# Minibinder design against a Sporosarcina DUF2524 protein

The site on this DUF2524 family protein, from an unclassified Sporosarcina, mixes hydrophobic helical surface with charged and polar side chains. A binder has to cover the nonpolar parts while leaving nearby charges either paired or exposed to water. All structures and outcomes here are computed, and none of these binders has been made or assayed.

Target sequence: MIDRIPDELEITKQQLALCKQQDCLLEKIEMKLHAMKKIAQYAAEHELTLEERTRQNKELEEHQSIIRGLEQEYGELLKQRRNDFPLQ

Starting 67-residue minibinder: MKSRLERLRELAEEMAAFAKEKEDGGDPDQAKTIVSTVMRVLELLLDEAADEEEDEDAAEEFRRFFE

This is the structural model for those sequences.
Amino acid sequence: MIDRIPDELEITKQQLALCKQQDCLLEKIEMKLHAMKKIAQYAAEHELTLEERTRQNKELEEHQSIIRGLEQEYGELLKQRRNDFPLQ
Amino acid sequence: MKSRLERLRELAEEMAAFAKEKEDGGDPDQAKTIVSTVMRVLELLLDEAADEEEDEDAAEEFRRFFE
């Protein structure tokens, strides 16, 4: 009886797909962090008016909101892994 | 040959240090937004690093814990 081997391969294939999705989310987070860093560097190198600072803070909040959404997607992938393969 | 987790960790640590320096520069709202974002990302990376290092460091931490 070797039926388990095909089941383990299917489980491994599903885990690999989830890992690739998680890696894609991490890449998107990395790009947003870079964008936030550039905004902060520009503000440090230039004297901004109040209006410019307000606009940049809005951009930072927008990037933060996007990252929070990516973190939620990441957590849903972890929940799916727990649901399918409960270690406890 | 850096993994994405290592690159993100380095970037997040760099941004955290940068935000601390800018706190002295008088932009506390920007620093707060950056620090909160970076800290959450670092928490995610620590969870991922623990999963990847389970085979290596988990055994050593387990022994260290029970020494």
């Amino acid at each position: 009886m070797i039926d388990r081997i095909p089941d383990e391969l299917e489980i491994t294939k599903q885990q690999l797909a989830l890992c690739k999705q998680q890696d894609c989310l991490l890449e998107k987070i990395e790009m947003k962090l870079h964008a936030m860093k550039k905004i902060a560097q520009y503000a440090a190198e230039h004297e901004l008016t109040l209006e410019e600072r307000t606009r940049q803070n809005k951009e930072l909040e927008e990037h933060q909101s996007i990252i929070r959404g990516l973190e939620q997607e990441y957590g849903e992938l972890l929940k799916q892994r727990r649901n399918d393969f409960p270690l406890q | 040959m850096k993994s994405r987790l290592e690159r993100l960790r380095e970037l997040a640590e760099e941004m955290a240090a940068f935000a601390k320096e800018k706190e002295d520069g008088g932009d506390p709202d920007q620093a707060k937004t950056i620090v909160s974002t970076v800290m959450r990302v670092l928490e995610l990376l620590l969870d991922e690093a623990a999963d990847e290092e389970e085979d290596e460091d988990a055994a050593e931490e387990f022994r260290r814990f029970f020494e």

Each candidate mutates the template, meaning the best binder so far, and is compared with it.

## The middle of helix 2 and the connecting loop

Serine 36 to asparagine leaves predicted binding about the same, so the template keeps serine. The binder's Ser36 hydrogen-bonds to target Gln64, whereas asparagine only grazes it. This suggests that the hydrogen bond contributes little on its own.

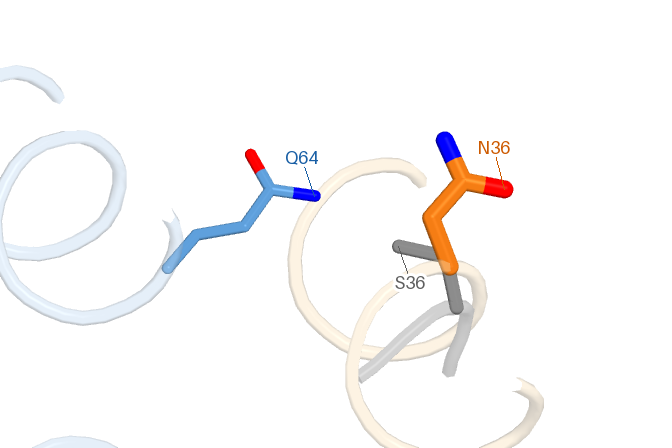
Serine 36 to asparagine beside target Gln64, with the old side chain gray, the new one orange and the target blue. The close-ups each come from a single predicted structure, whose polar contacts are dashed; the text counts only contacts that most of the models share.

Aspartate 27 to tyrosine is predicted to strengthen binding and enters the template. This loop position trades a salt bridge with target Arg53 for packing against it, plausibly because an aromatic ring offers arginine a broad surface to lie on. Elsewhere, binder Asp51 gains a salt bridge to target Arg82, which may also contribute.

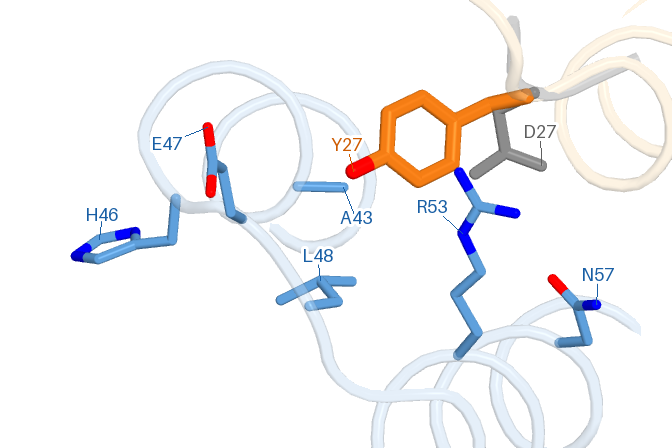
Aspartate 27 to tyrosine, with target Ala43, Leu48 and Arg53.

## Helix 1

Arginine 4 to isoleucine, together with leucine 8 to isoleucine, outperforms the template in silico, and both are kept. Position 4 gives up salt bridges to target Asp23 and Glu30 and now rests against Leu26, Glu27 and Glu30. Position 8 still meets target Leu26 and Glu30 but leaves Ile29, while binder Lys22 gains a hydrogen bond to the backbone of target Ala40. Compact hydrophobic side chains may suit this patch, though neither mutation can be credited separately.

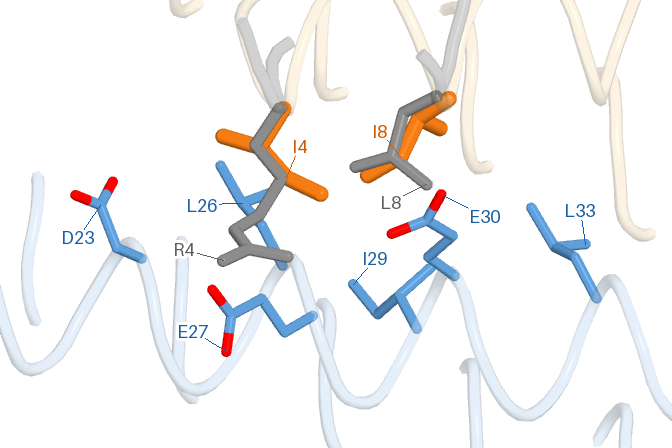
Arginine 4 and leucine 8, each to isoleucine, near target Leu26, Glu27 and Glu30.

Leucine 11 to tyrosine is predicted to bind far worse and is discarded. Binder Leu11 nestles against target Leu33 and His34, but the tyrosine candidate has no reliably modelled placement. A larger ring with a polar tip probably fits this space poorly.

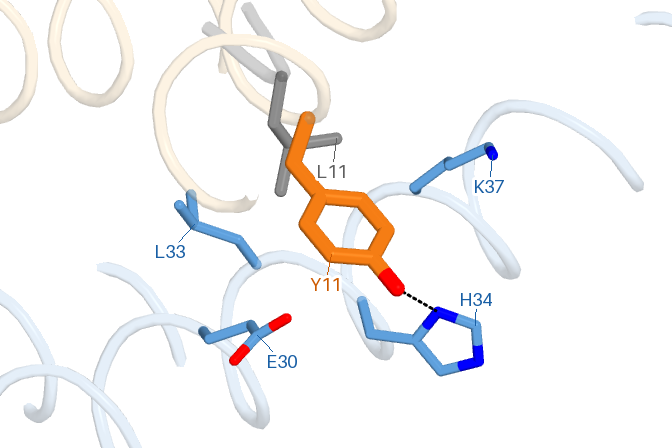
Leucine 11 to tyrosine, with target Leu33, His34 and Lys37.

Isoleucine 4 to histidine, combined with lysine 22 to tryptophan, scores below the template and is dropped. His4 stays against target Leu26 and Glu27 and hydrogen-bonds to Glu30. Trp22 retains the bond to the backbone of target Ala40 and spreads over Ile39, Ala40, Ala43, Gln56 and Leu60. Helix 1 gains further packing, but on helix 2, Gln30 loses its hydrogen bond to target Gln56 and Thr33 leaves target Glu61. The bulky indole may disturb that helix, although histidine could also be responsible.

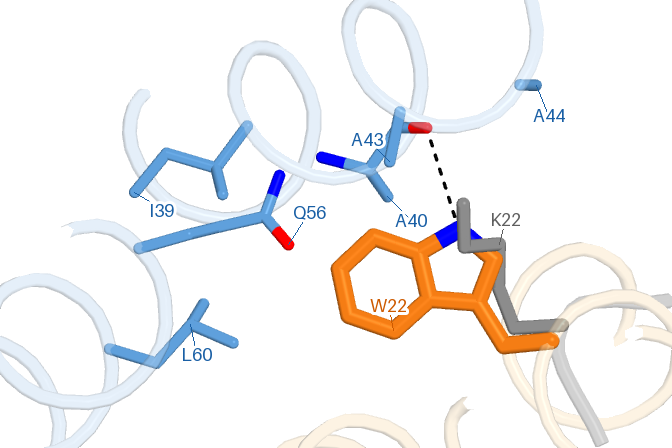
Lysine 22 to tryptophan among target Ala40, Ala43, Gln56 and Leu60.

## Helix 2 opposite target Gln64 and Tyr74

Serine 36 to leucine plus threonine 37 to leucine is predicted to weaken binding greatly, so the template stands. Both original hydroxyls hydrogen-bond to target Gln64, and Thr37 also touches target Met36 and Ile67. The candidate yields no trustworthy complex. Since asparagine at 36 is tolerated, the loss of Thr37 or the bulk of the leucines is a plausible cause.

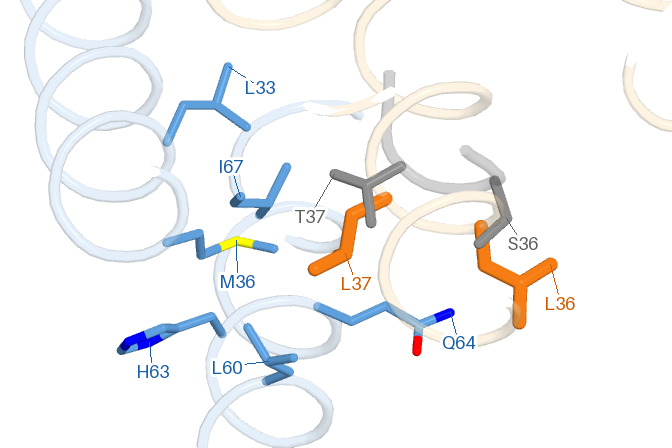
Serine 36 and threonine 37, each to leucine, near target Met36, Gln64 and Ile67.

Glutamate 48 to alanine scores above the template and is carried forward. A hydrogen bond to target Tyr74 gives way to nonpolar contact with that residue, while binder Asp51 loses its salt bridge to target Arg82. A methyl group may sit beside the ring more easily than a carboxylate, which is costly to strip of water.

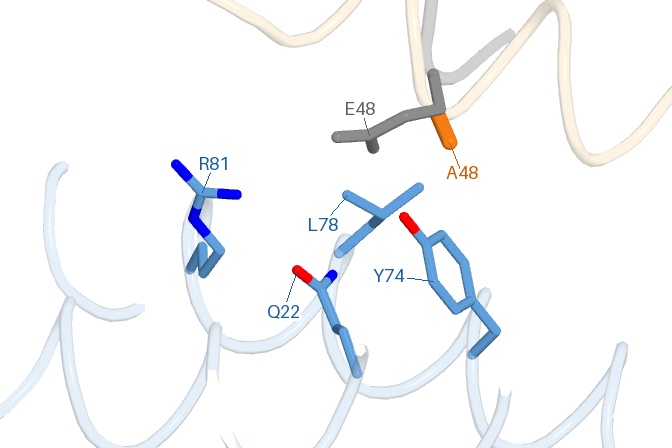
Glutamate 48 to alanine, with target Tyr74, Leu78 and Arg81.

## Helix 1 opposite target Leu26 and Ala40

Isoleucine 8 to arginine underperforms heavily in silico and is not kept. Binder Ile8 lies against target Leu26 and Glu30, and with arginine the binding geometry becomes uncertain. Although pairing with Glu30 looks possible, the position may be too enclosed for a long, charged side chain.

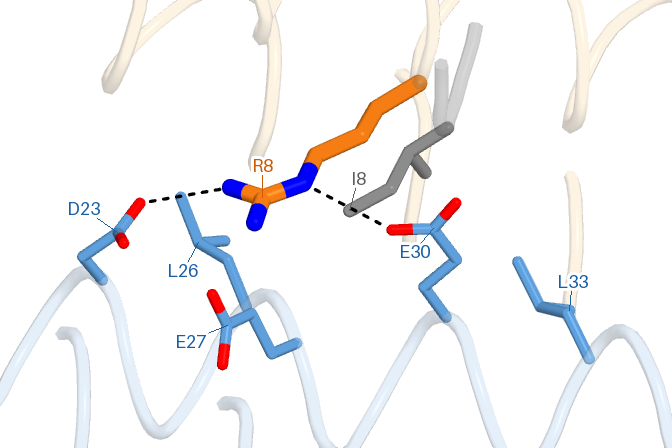
Isoleucine 8 to arginine near target Leu26, Glu30 and Leu33.

Phenylalanine 18 to leucine is predicted to bind better, giving a new template. Leucine preserves the contacts with target Ala40 and Gln41 and adds Lys37, while binder Tyr27 leaves target Ala43. The smaller, branched side chain may follow this helical surface more closely than a rigid ring.

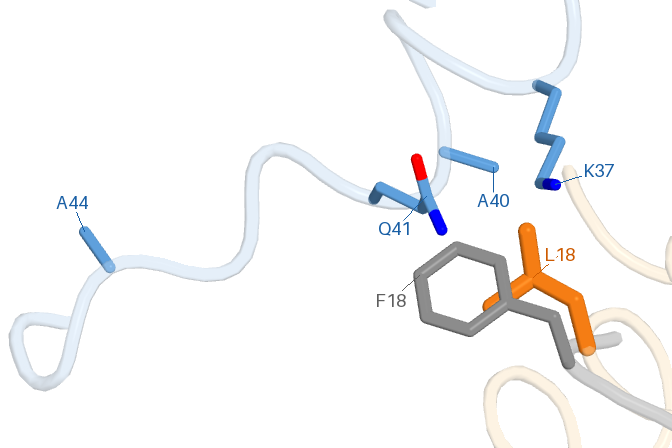
Phenylalanine 18 to leucine, with target Lys37, Ala40 and Gln41.

## The later turns of helix 2 and their neighbours

Arginine 40 to glutamate scores level with the template, which keeps arginine. Binder Arg40 pairs with target Glu71 but sits near the like-charged Arg68. Glutamate reverses this, pairing with Arg68 while approaching Glu71, so the charge effects probably cancel. Binder Leu5 and Thr37 also lose contact with target Leu26 and Ile67, respectively.

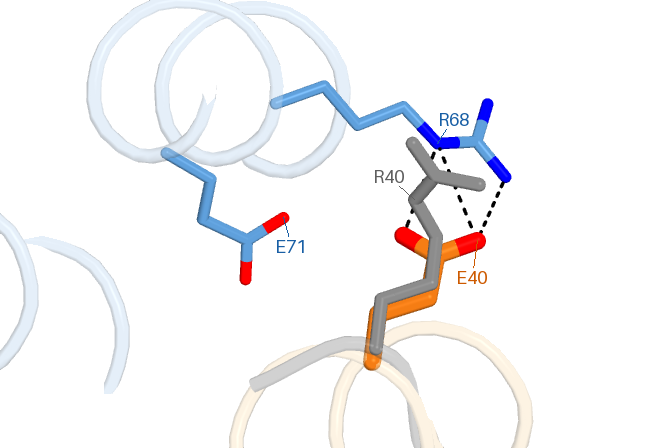
Arginine 40 to glutamate beside target Arg68 and Glu71.

Aspartate 47 to glutamate makes no clear difference to predicted binding and is set aside. Aspartate has no lasting target contact, while the longer glutamate reaches target Leu78. Binder Leu5 meanwhile leaves target Leu26, perhaps offsetting any small gain.

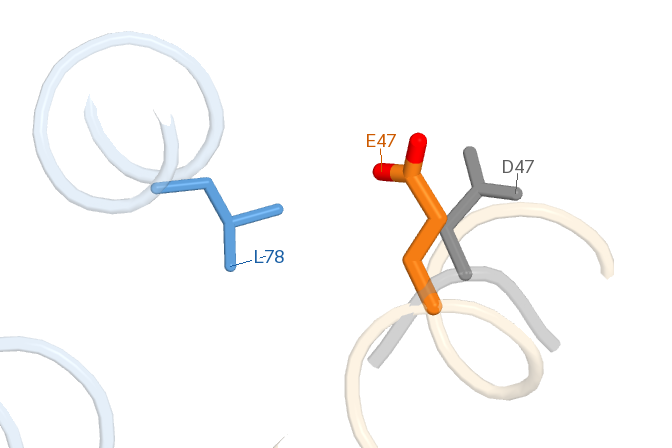
Aspartate 47 to glutamate beside target Leu78.

Alanine 59 to serine is neutral in silico and is not adopted. Neither side chain steadily touches the target, which probably explains why the added hydroxyl matters so little.

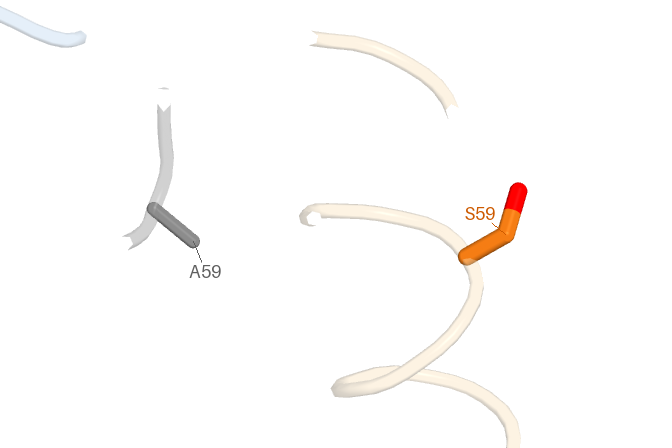
Alanine 59 to serine, with the old binder overlaid on the new pose and no target residue near enough to draw.

Isoleucine 8 to threonine, with arginine 40 to asparagine, is predicted to bind about as well, leaving the template unchanged. Thr8 only brushes target Leu26, Ile29, Glu30 and Leu33. Asn40 gives up both the salt bridge to target Glu71 and the repulsion from Arg68. Binder Tyr27 regains target Ala43, while binder Val41 loses target Leu33. The contacts do not explain why this looser interface fares equally well, and the mutations could be compensating for each other.

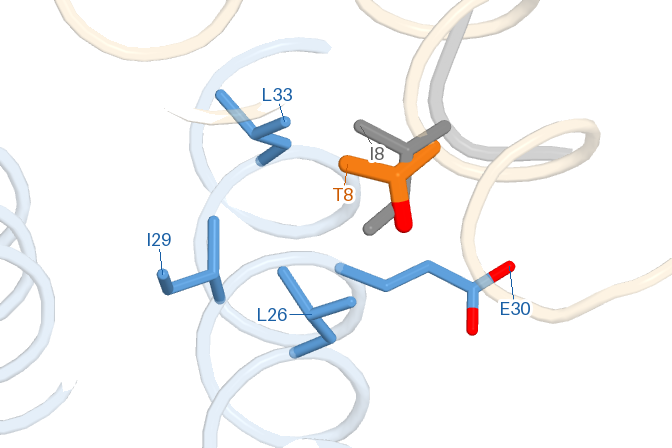
Isoleucine 8 to threonine among target Leu26, Ile29, Glu30 and Leu33.

Leucine 44 to phenylalanine roughly matches the template in silico, so leucine stays. Leucine touches target Tyr74, and the ring extends this to Leu26, Ile29 and Glu71. Other contacts shift: binder Asp55 gains a salt bridge to target Arg82, while binder Val41 loses a backbone hydrogen bond to target Glu71. The added bulk seems to rearrange the interface without a net benefit.

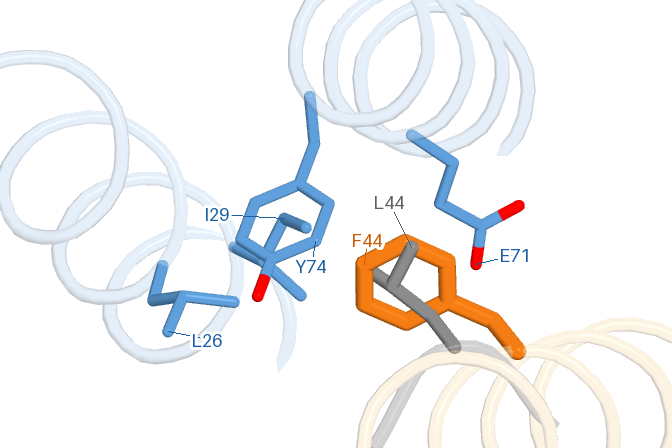
Leucine 44 to phenylalanine among target Leu26, Ile29, Glu71 and Tyr74.

## From the centre of helix 1 to the start of helix 2

Leucine 11 to proline is predicted to weaken binding and is rejected. Proline still meets target Leu33 and His34, but binder Leu5 and Leu18 lose target Leu26 and Lys37, respectively, despite gains elsewhere. Proline lacks the backbone NH used in helical hydrogen bonding, so it may distort helix 1.

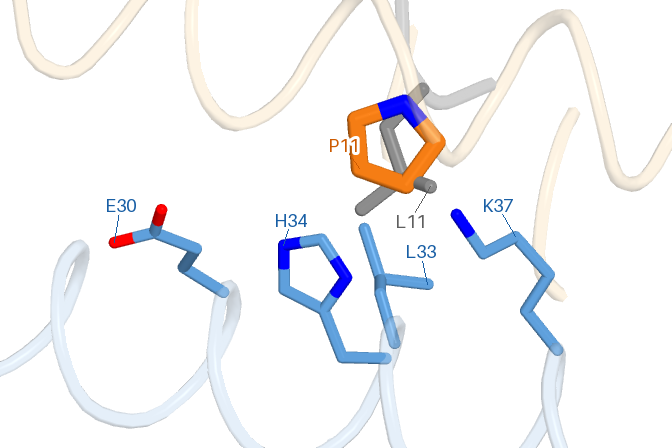
Leucine 11 to proline, with target Leu33, His34 and Lys37.

Lysine 22 to leucine, paired with glutamine 30 to methionine, outperforms the template in silico, and both are retained. Position 22 extends its contact from target Ala40 to Ala43 and Ala44. Position 30 gives up a hydrogen bond to target Gln56, keeps Leu60, and now also lies along Leu48, Arg53, Gln56 and Asn57. Together the two nonpolar side chains appear to cover this alanine- and leucine-rich patch more fully, though their separate shares are unknown.

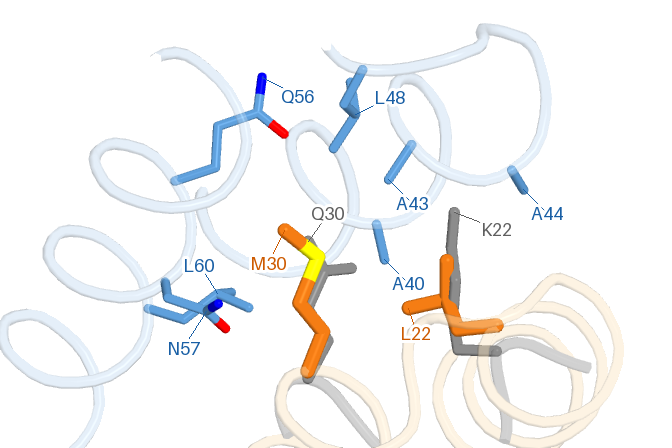
Lysine 22 to leucine and glutamine 30 to methionine, near target Ala40, Ala43, Leu48, Gln56 and Leu60.

## The whole interface

This last template is the best design overall and is predicted to bind far better than the start. It carries the new residues Ile4, Ile8, Leu18, Leu22, Tyr27, Met30 and Ala48.

Final sequence: MKSILERIRELAEEMAALAKELEDGGYPDMAKTIVSTVMRVLELLLDAAADEEEDEDAAEEFRRFFE

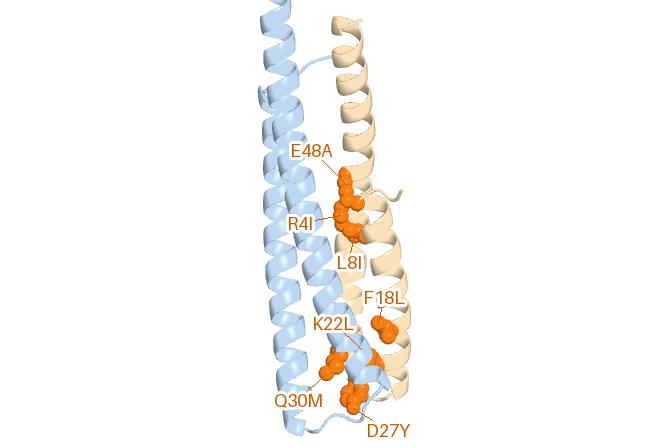
The final complex, with the target pale blue, the binder pale orange and the side chains that differ from the start as orange spheres.

The predictions favor an aliphatic face on binder helix 1: Ile4 and Ile8 at target Leu26, Leu11 and Met15 at target Leu33, and Leu18 and Leu22 around target Ala40. Near the loop, they favor an aromatic residue at 27 against target Arg53 and, alongside Leu22, a flexible nonpolar one at 30. On helix 2, they support keeping small polar residues at 36 and 37 opposite target Gln64, and alanine at 48 against target Tyr74. Salt bridges remain in the model, including binder Arg7 to target Glu30 and binder Glu14 to target Lys37, though their importance is unexamined. Binder positions 40, 44, 47 and 59 tolerate the mutations tried.

The predictions argue against arginine at 8, tyrosine or proline at 11, paired leucines at 36 and 37, and histidine at 4 combined with tryptophan at 22. Overall, they favor side chains sized to the local surface, since extra bulk and extra contacts do not reliably improve predicted binding.